A Nanobody Against a Putative Monooxygenase: Questions and Answers

The target is a putative antibiotic biosynthesis monooxygenase from Parachlamydiaceae.

Target sequence: MLTVIAKITARQDQVLATKEVLENLVASTLKEEGCRSYELYESIEEKNVFIFHEEWESKELLDRHLASKHIADFVERSHELLAKPVEIDLLKKV

Starting nanobody, numbered sequentially along the chain: DVQLVESGGGLVQAGGSLGLSCAASGTTYDDNFMGWYRQAPGKQREMVATSLSDDSTIYADSAKGRFTISRDNAKNTVYLQMNSLKPEDTAVYYCNYLYIDRHGYLMYYWGQGTQVTVSS

Every structure and every effect below is computed by a structure prediction model from how it sees the interface; none has been confirmed by experiment.

1. True or false: I58L/L106N would boost the binder's affinity for the target. Prediction: false; affinity goes down, by a large margin, and the starting design remains the current lead. In that lead, Ile58 in CDR2 packs against the target's Arg64. Leu106 in CDR3 shares a backbone-to-backbone hydrogen bond with the target's Val86 and rests its side chain on Ile88. With both mutations the model no longer places the binder confidently. A likely reason is that Asn106 puts a polar group where a greasy one met Ile88, though the pair isn't separated here.

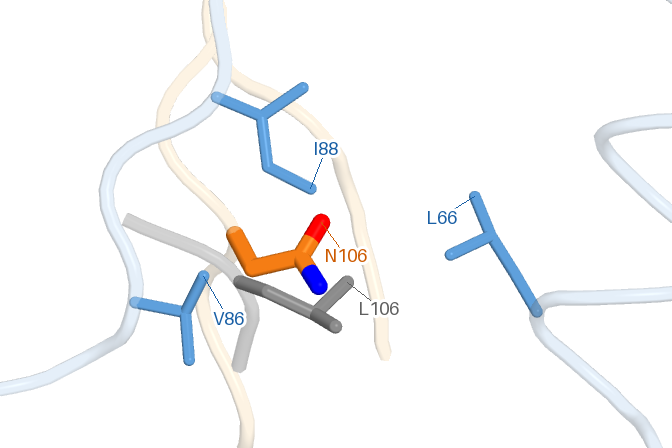
L106N near the target's Leu66, Val86 and Ile88, with the old side chain in gray, the new one in orange and target residues in blue. Dashes in these pictures mark polar contacts in a single prediction; the text counts only contacts that most of the models share.

2. True or false: Y105I/L106R/Y108G strengthens binding to the target. Prediction: false; binding gets much weaker, and the lead stays. All three positions are in CDR3. Tyr105 lies over the target's Lys84, Pro85 and Glu87, Leu106 meets Val86 and Ile88, and Tyr108 covers Ala72 and Val75. The mutant has no reliable placement. Arg106 brings a charge to a greasy contact and Gly108 has no side chain to pack with, so either could plausibly contribute.

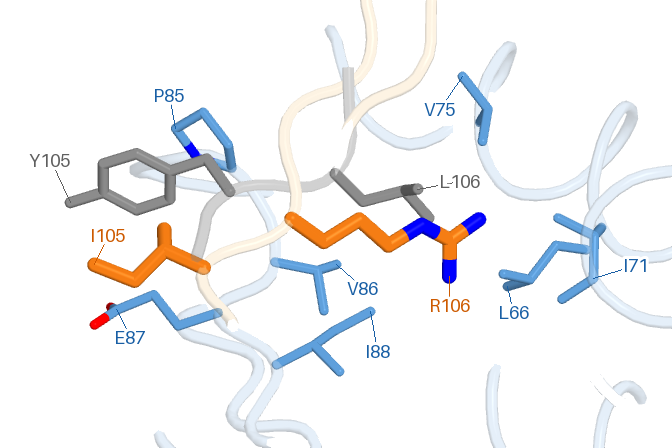
L106R and Y105I beside target residues including Val86, Glu87 and Ile88.

3. Would F33H/Y105R/Y108W help or hurt the interaction with the target? Prediction: neither, really; the mutant ranks level and the lead is kept. In CDR1, Phe33 packs on the target's Asp63 and Leu66; His33 gives up Leu66 but hydrogen-bonds to Asp63. In CDR3, Arg105 keeps only Pro85 of Tyr105's three contacts. Trp108, larger than Tyr, spreads over Leu66, Ala67, Ala72 and Val75. Perhaps the gains and losses cancel.

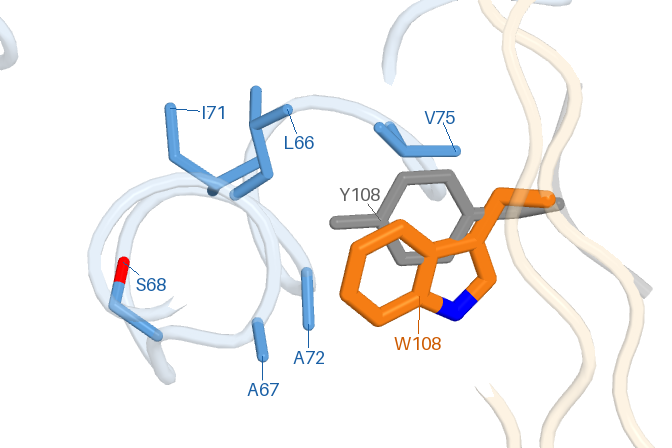
Y108W over the target's Leu66, Ala67, Ala72 and Val75.

4. True or false: with G104V/Y105K/L106Y, the binder no longer binds the target as well as the current lead. Prediction: true, it binds far less well, and the lead is unchanged. These are three neighbors in CDR3. Gly104 forms a backbone-to-backbone hydrogen bond with the target's Ile88, just as Leu106 does with Val86, while Tyr105 packs between them. The model finds no dependable pose for the mutant. Val104 adds bulk where the two backbones meet, which may be part of the trouble, but the three mutations can't be told apart.

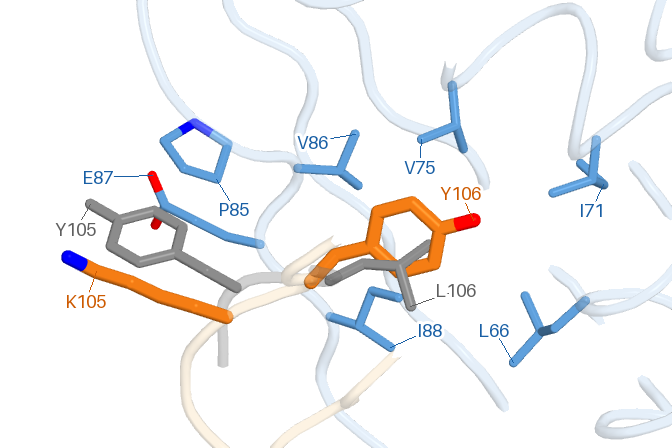
L106Y and Y105K beside target residues including Pro85, Val86 and Ile88.

5. True or false: S53P/S56G would boost the binder's affinity for the target. Prediction: true, affinity goes up, and by a large margin; this mutant becomes the current lead. Both serines sit in CDR2 without a steady target contact. Pro53 now packs on the target's Asp63, while Gly56 still touches nothing. Leu52 next door gives up its own packing on Asp63. One contact traded for another hardly accounts for so large a gain, and the two mutations come together, so the cause stays open.

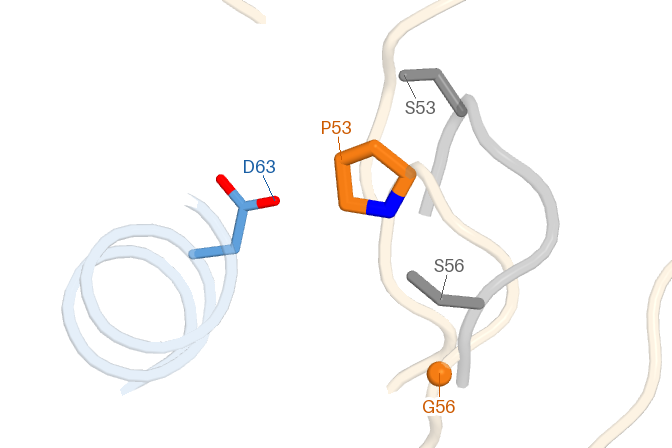
S53P and S56G near the target's Asp63.

6. True or false: L52D/I100M/G104F strengthens binding to the target. Prediction: false; binding gets much weaker, and the lead with Pro53 and Gly56 stands. In that lead, Leu52 in CDR2 packs on the target's Arg64. In CDR3, Ile100 packs on Ile88 and Gly104 holds its backbone hydrogen bond to the same residue. The mutant loses its confident placement. Phe104 is far bulkier than glycine and may crowd that backbone contact, although the other two mutations could share the blame.

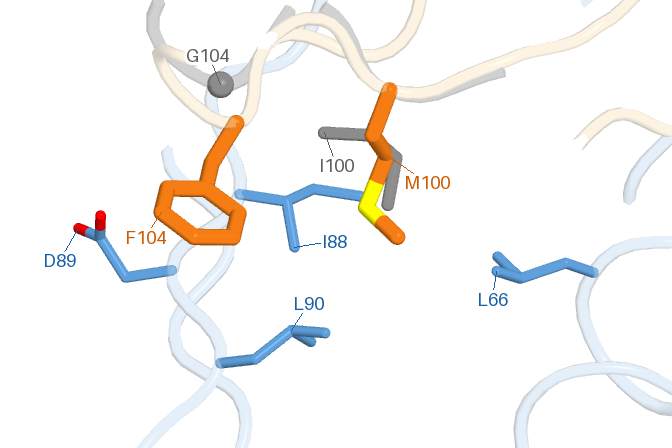
G104F and I100M near the target's Leu66, Ile88, Asp89 and Leu90.

7. Would Y108R help or hurt the interaction with the target? Prediction: neither, really; the result is level and the lead stays. This single mutation in CDR3 keeps the packing on the target's Ala72 and Val75, and the Arg side chain adds a hydrogen bond to the backbone of Ala72. Elsewhere, the backbone of Thr57 gains a hydrogen bond to Arg64, while Leu98 loses Leu66. Arginine's long side chain can pack and hydrogen-bond at once, which probably lets it stand in for Tyr.

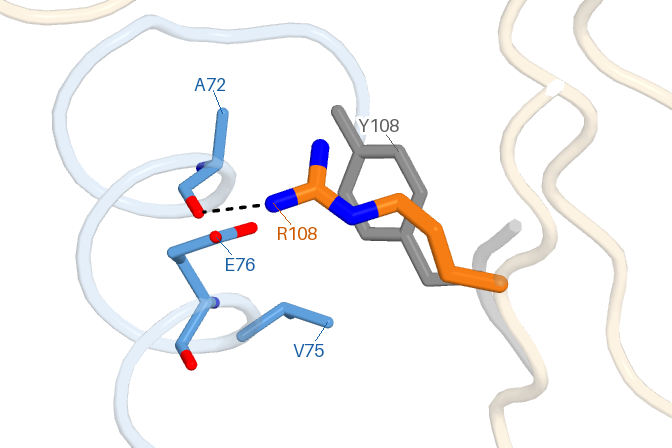
Y108R beside the target's Ala72, Val75 and Glu76.

8. True or false: with F33N/D54S/Y108R, the binder no longer binds the target as well as the current lead. Prediction: false; it binds about as well, so the lead doesn't change. In CDR1, Phe33 packs on the target's Asp63, Leu66 and Ala67; Asn33 swaps all that for a side-chain hydrogen bond to the backbone of Asp63. In CDR2, Ser54 just grazes Glu60, where Asp54 had no steady contact. Arg108 in CDR3 behaves as it did alone. The binder's Asp31 now forms a salt bridge with Lys59 but also sits near the like-charged Asp63, and Leu52 packs on Asp63. The new polar contacts may offset the lost packing.

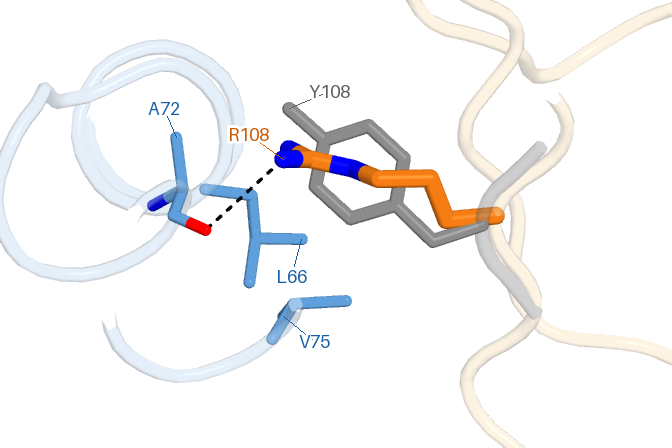
Y108R, from the triple mutant, near the target's Leu66, Ala72 and Val75.

9. True or false: D54S/Y99H/Y108R would boost the binder's affinity for the target. Prediction: true, affinity goes up, and this mutant becomes the current lead. Ser54 in CDR2 lightly touches the target's Glu60 and Asp63. His99 in CDR3 has no steady contact, and neither did Tyr99. Arg108 packs on Ala72 and Val75 as Tyr108 did, and Asp31 gains a salt bridge with Lys59. Removing a negative charge near two acidic target residues may help, but the gain belongs to the set; Y108R alone is level.

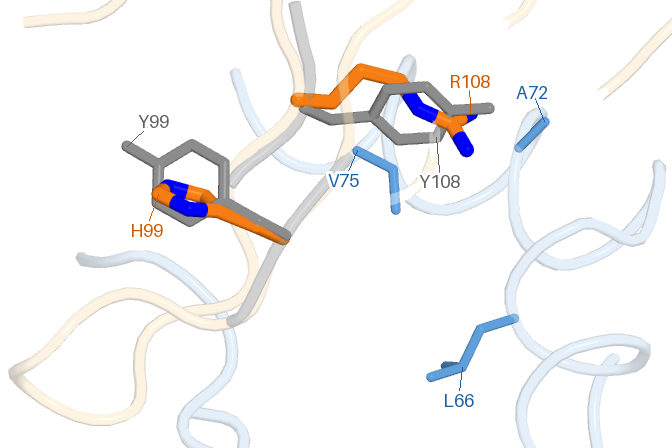
Y108R and Y99H near the target's Leu66, Ala72 and Val75.

10. True or false: H103R strengthens binding to the target. Prediction: false; binding is essentially unchanged, and the lead stays. Residue 103 is in CDR3, yet neither His nor Arg there makes a steady contact with the target. With nothing within reach, the added charge presumably has little to act on.

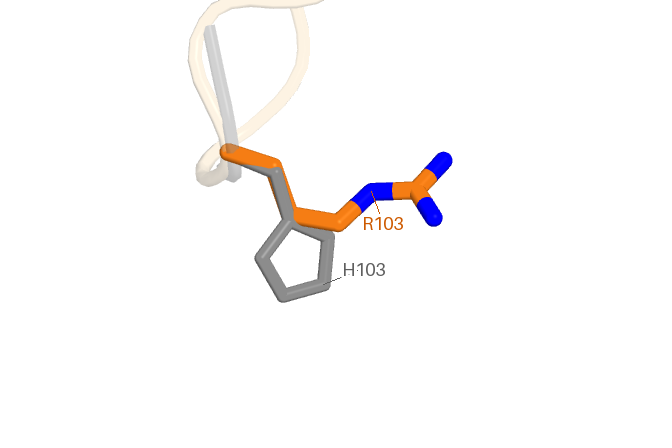
H103R, with no target residue close enough to be drawn.

11. Would F33N help or hurt the interaction with the target? Prediction: neither, really; it comes out level, and the lead keeps Phe33. Here the CDR1 mutation stands alone. Packing on the target's Asp63, Leu66 and Ala67 gives way to a side-chain hydrogen bond to the backbone of Asp63. Leu52 also packs on Asp63, and Ile100 on Leu90. These new contacts may make up for the missing aromatic ring.

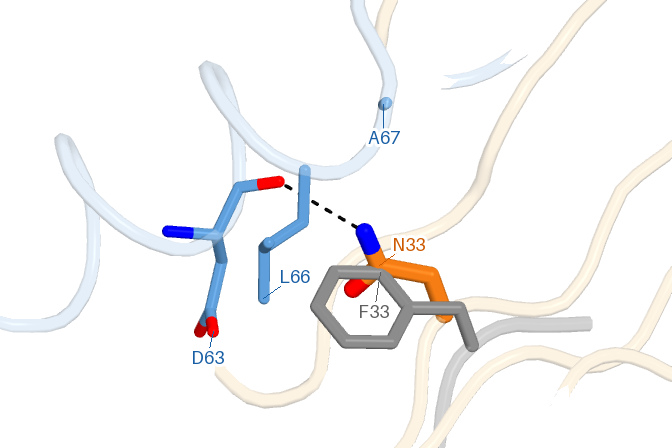
F33N beside the target's Asp63, Leu66 and Ala67.

12. True or false: with G104S/L106Q, the binder no longer binds the target as well as the current lead. Prediction: true, it binds far less well, and the lead holds. The whole pose shifts. Ser104 in CDR3 moves its backbone hydrogen bond from the target's Ile88 to Val86, and Gln106 loses both its backbone bond and Ile88, packing on Val75 instead. Contacts from Ile100 to Ile88, Tyr105 to Glu87 and Met107 to Pro85 disappear. Ser54 and Leu52 pick up new ones with Glu60 and Asp63, but not enough to compensate. A polar Gln in a greasy spot may contribute; the pair isn't separated.

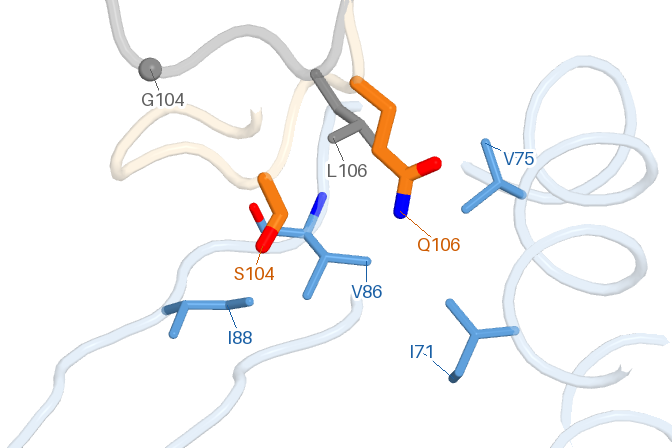
L106Q and G104S near the target's Ile71, Val75, Val86 and Ile88, with the old binder laid onto the new pose.

13. True or false: M107A would boost the binder's affinity for the target. Prediction: false; affinity goes down, and the lead is retained. Met107 in CDR3 packs on the target's Pro85, and Ala107 makes no steady contact. Leu52 packs on Asp63 and Ser54 on Glu60 in the mutant, without rescuing it. As a single mutation this is easy to read: alanine is probably too short to cover the proline.

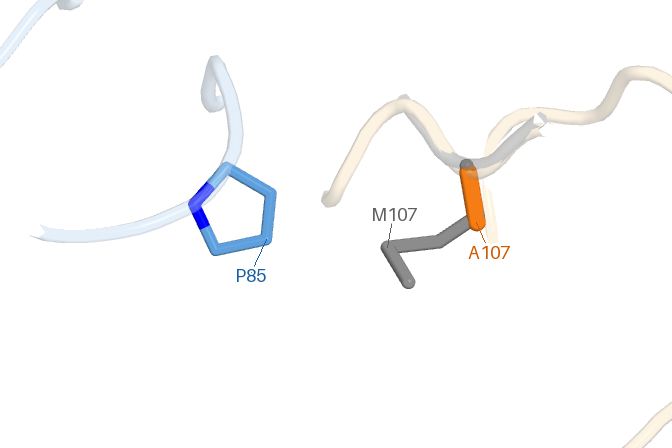
M107A beside the target's Pro85.

14. True or false: T57E/L106Y/R108F strengthens binding to the target. Prediction: false; binding gets much weaker, and the lead stays. Thr57 in CDR2 only brushes the target's Arg64, so an acidic Glu might look inviting. In CDR3, Leu106 meets Val86 and Ile88, and Arg108 packs on Ala72 and Val75. The mutant has no trustworthy pose. Tyr106 is larger than Leu and carries a hydroxyl, which may suit the contact at Ile88 poorly, but no one mutation can be singled out.

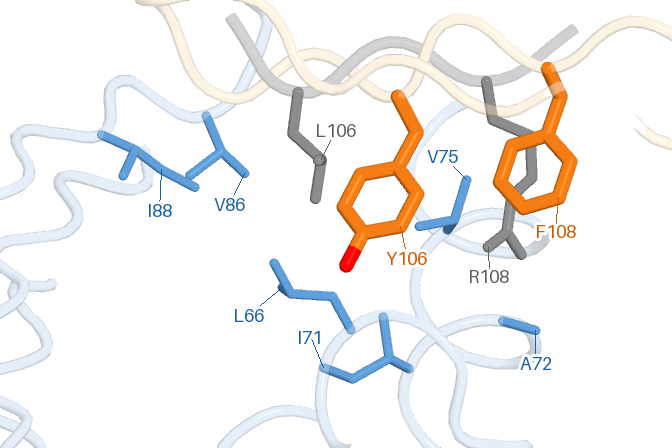
L106Y and R108F near target residues including Ala72, Val75, Val86 and Ile88.

15. Would F33L/L106N help or hurt the interaction with the target? Prediction: hurt, and badly; the lead is untouched. Phe33 in CDR1 packs on the target's Asp63, Leu66 and Ala67, and Leu106 in CDR3 makes its usual contacts with Val86 and Ile88. The model can't settle on a pose for the mutant. Since position 33 accepts Asn on its own, suspicion leans toward polar Asn106, though F33L is never tried alone.

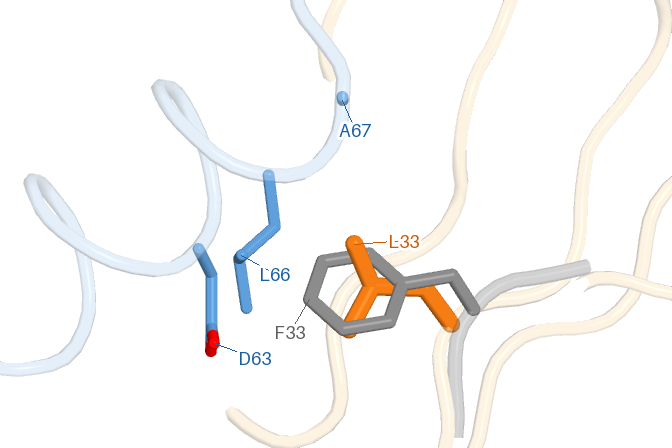
F33L near the target's Asp63, Leu66 and Ala67.

16. True or false: with F33V/I58V/L98H, the binder no longer binds the target as well as the current lead. Prediction: true, it binds far less well, and the lead remains. Val33 in CDR1 keeps the target's Asp63 but loses Leu66 and Ala67. Val58 in CDR2 still packs on Arg64, and His98 in CDR3 packs on Leu66 and Ala67, where Leu98 hardly reached Leu66. Thr50, Leu52 and the backbone of Thr57 gain contacts too. The contacts don't explain so large a drop.

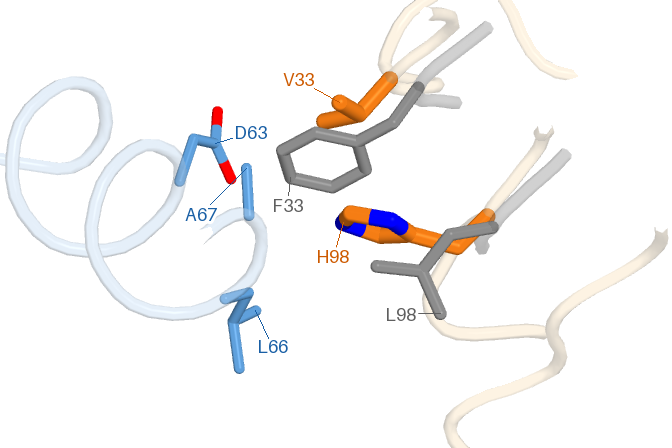
F33V and L98H around the target's Asp63, Leu66 and Ala67.

17. True or false: Y29S would boost the binder's affinity for the target. Prediction: true, affinity goes up, and this mutant takes over as the lead. Residue 29 lies in CDR1, and neither Tyr nor Ser makes a steady contact with the target there. The contacts offer no explanation for the gain.

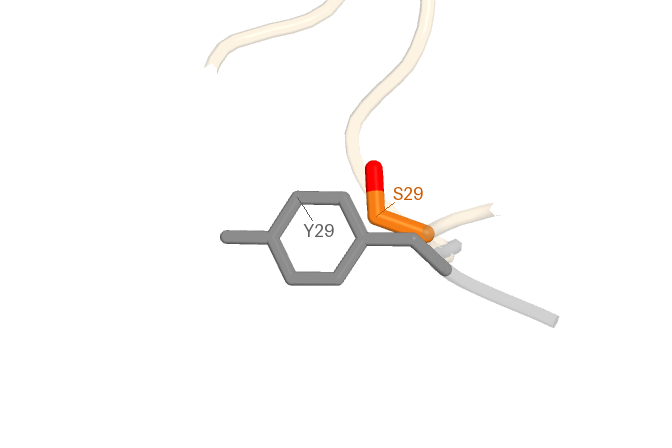
Y29S, with no target residue close enough to be drawn.

The mutant from question 17 is the best design overall, predicted to bind far better than the start. It carries Y29S/S53P/D54S/S56G/Y99H/Y108R.

Final nanobody: DVQLVESGGGLVQAGGSLGLSCAASGTTSDDNFMGWYRQAPGKQREMVATSLPSDGTIYADSAKGRFTISRDNAKNTVYLQMNSLKPEDTAVYYCNYLHIDRHGYLMRYWGQGTQVTVSS

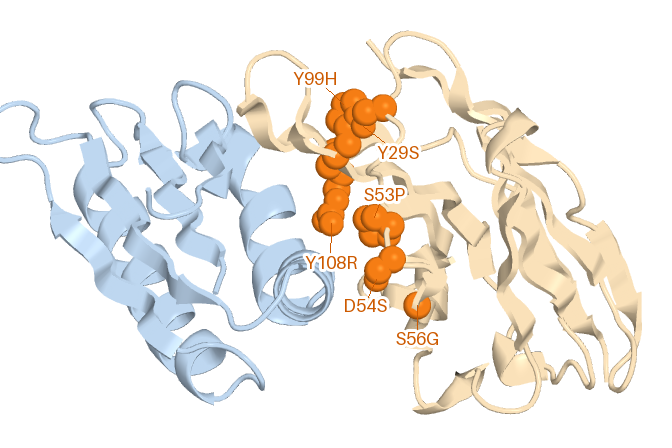
The whole final complex, with the target in pale blue, the binder in pale orange and the side chains that differ from the start as orange spheres.

What does this target want from a binder? The predictions favor a CDR3 that lies along the target's 84 to 88 stretch. Keep Leu at 106: Asn, Arg, Tyr and Gln all accompany large losses there, though always alongside other mutations. Keep Gly at 104, with the same caution, since Val, Phe and Ser fare no better. Position 107 needs a side chain long enough to cover Pro85, the clearest single lesson here. Position 108 should pack on Ala72 and Val75, and Tyr or Arg serves about equally well. In CDR1, position 33 takes Phe or Asn, so either packing or a hydrogen bond near Asp63 seems acceptable. In CDR2, Pro53 with Gly56 is favored as a pair, and Ser54 may sit more easily than Asp beside Glu60 and Asp63. What to avoid, then, is polar or charged side chains against Ile88, bulk at 104 and a shortened 107. Residues that touch nothing can still matter, as Y29S suggests, even when the contacts can't say why.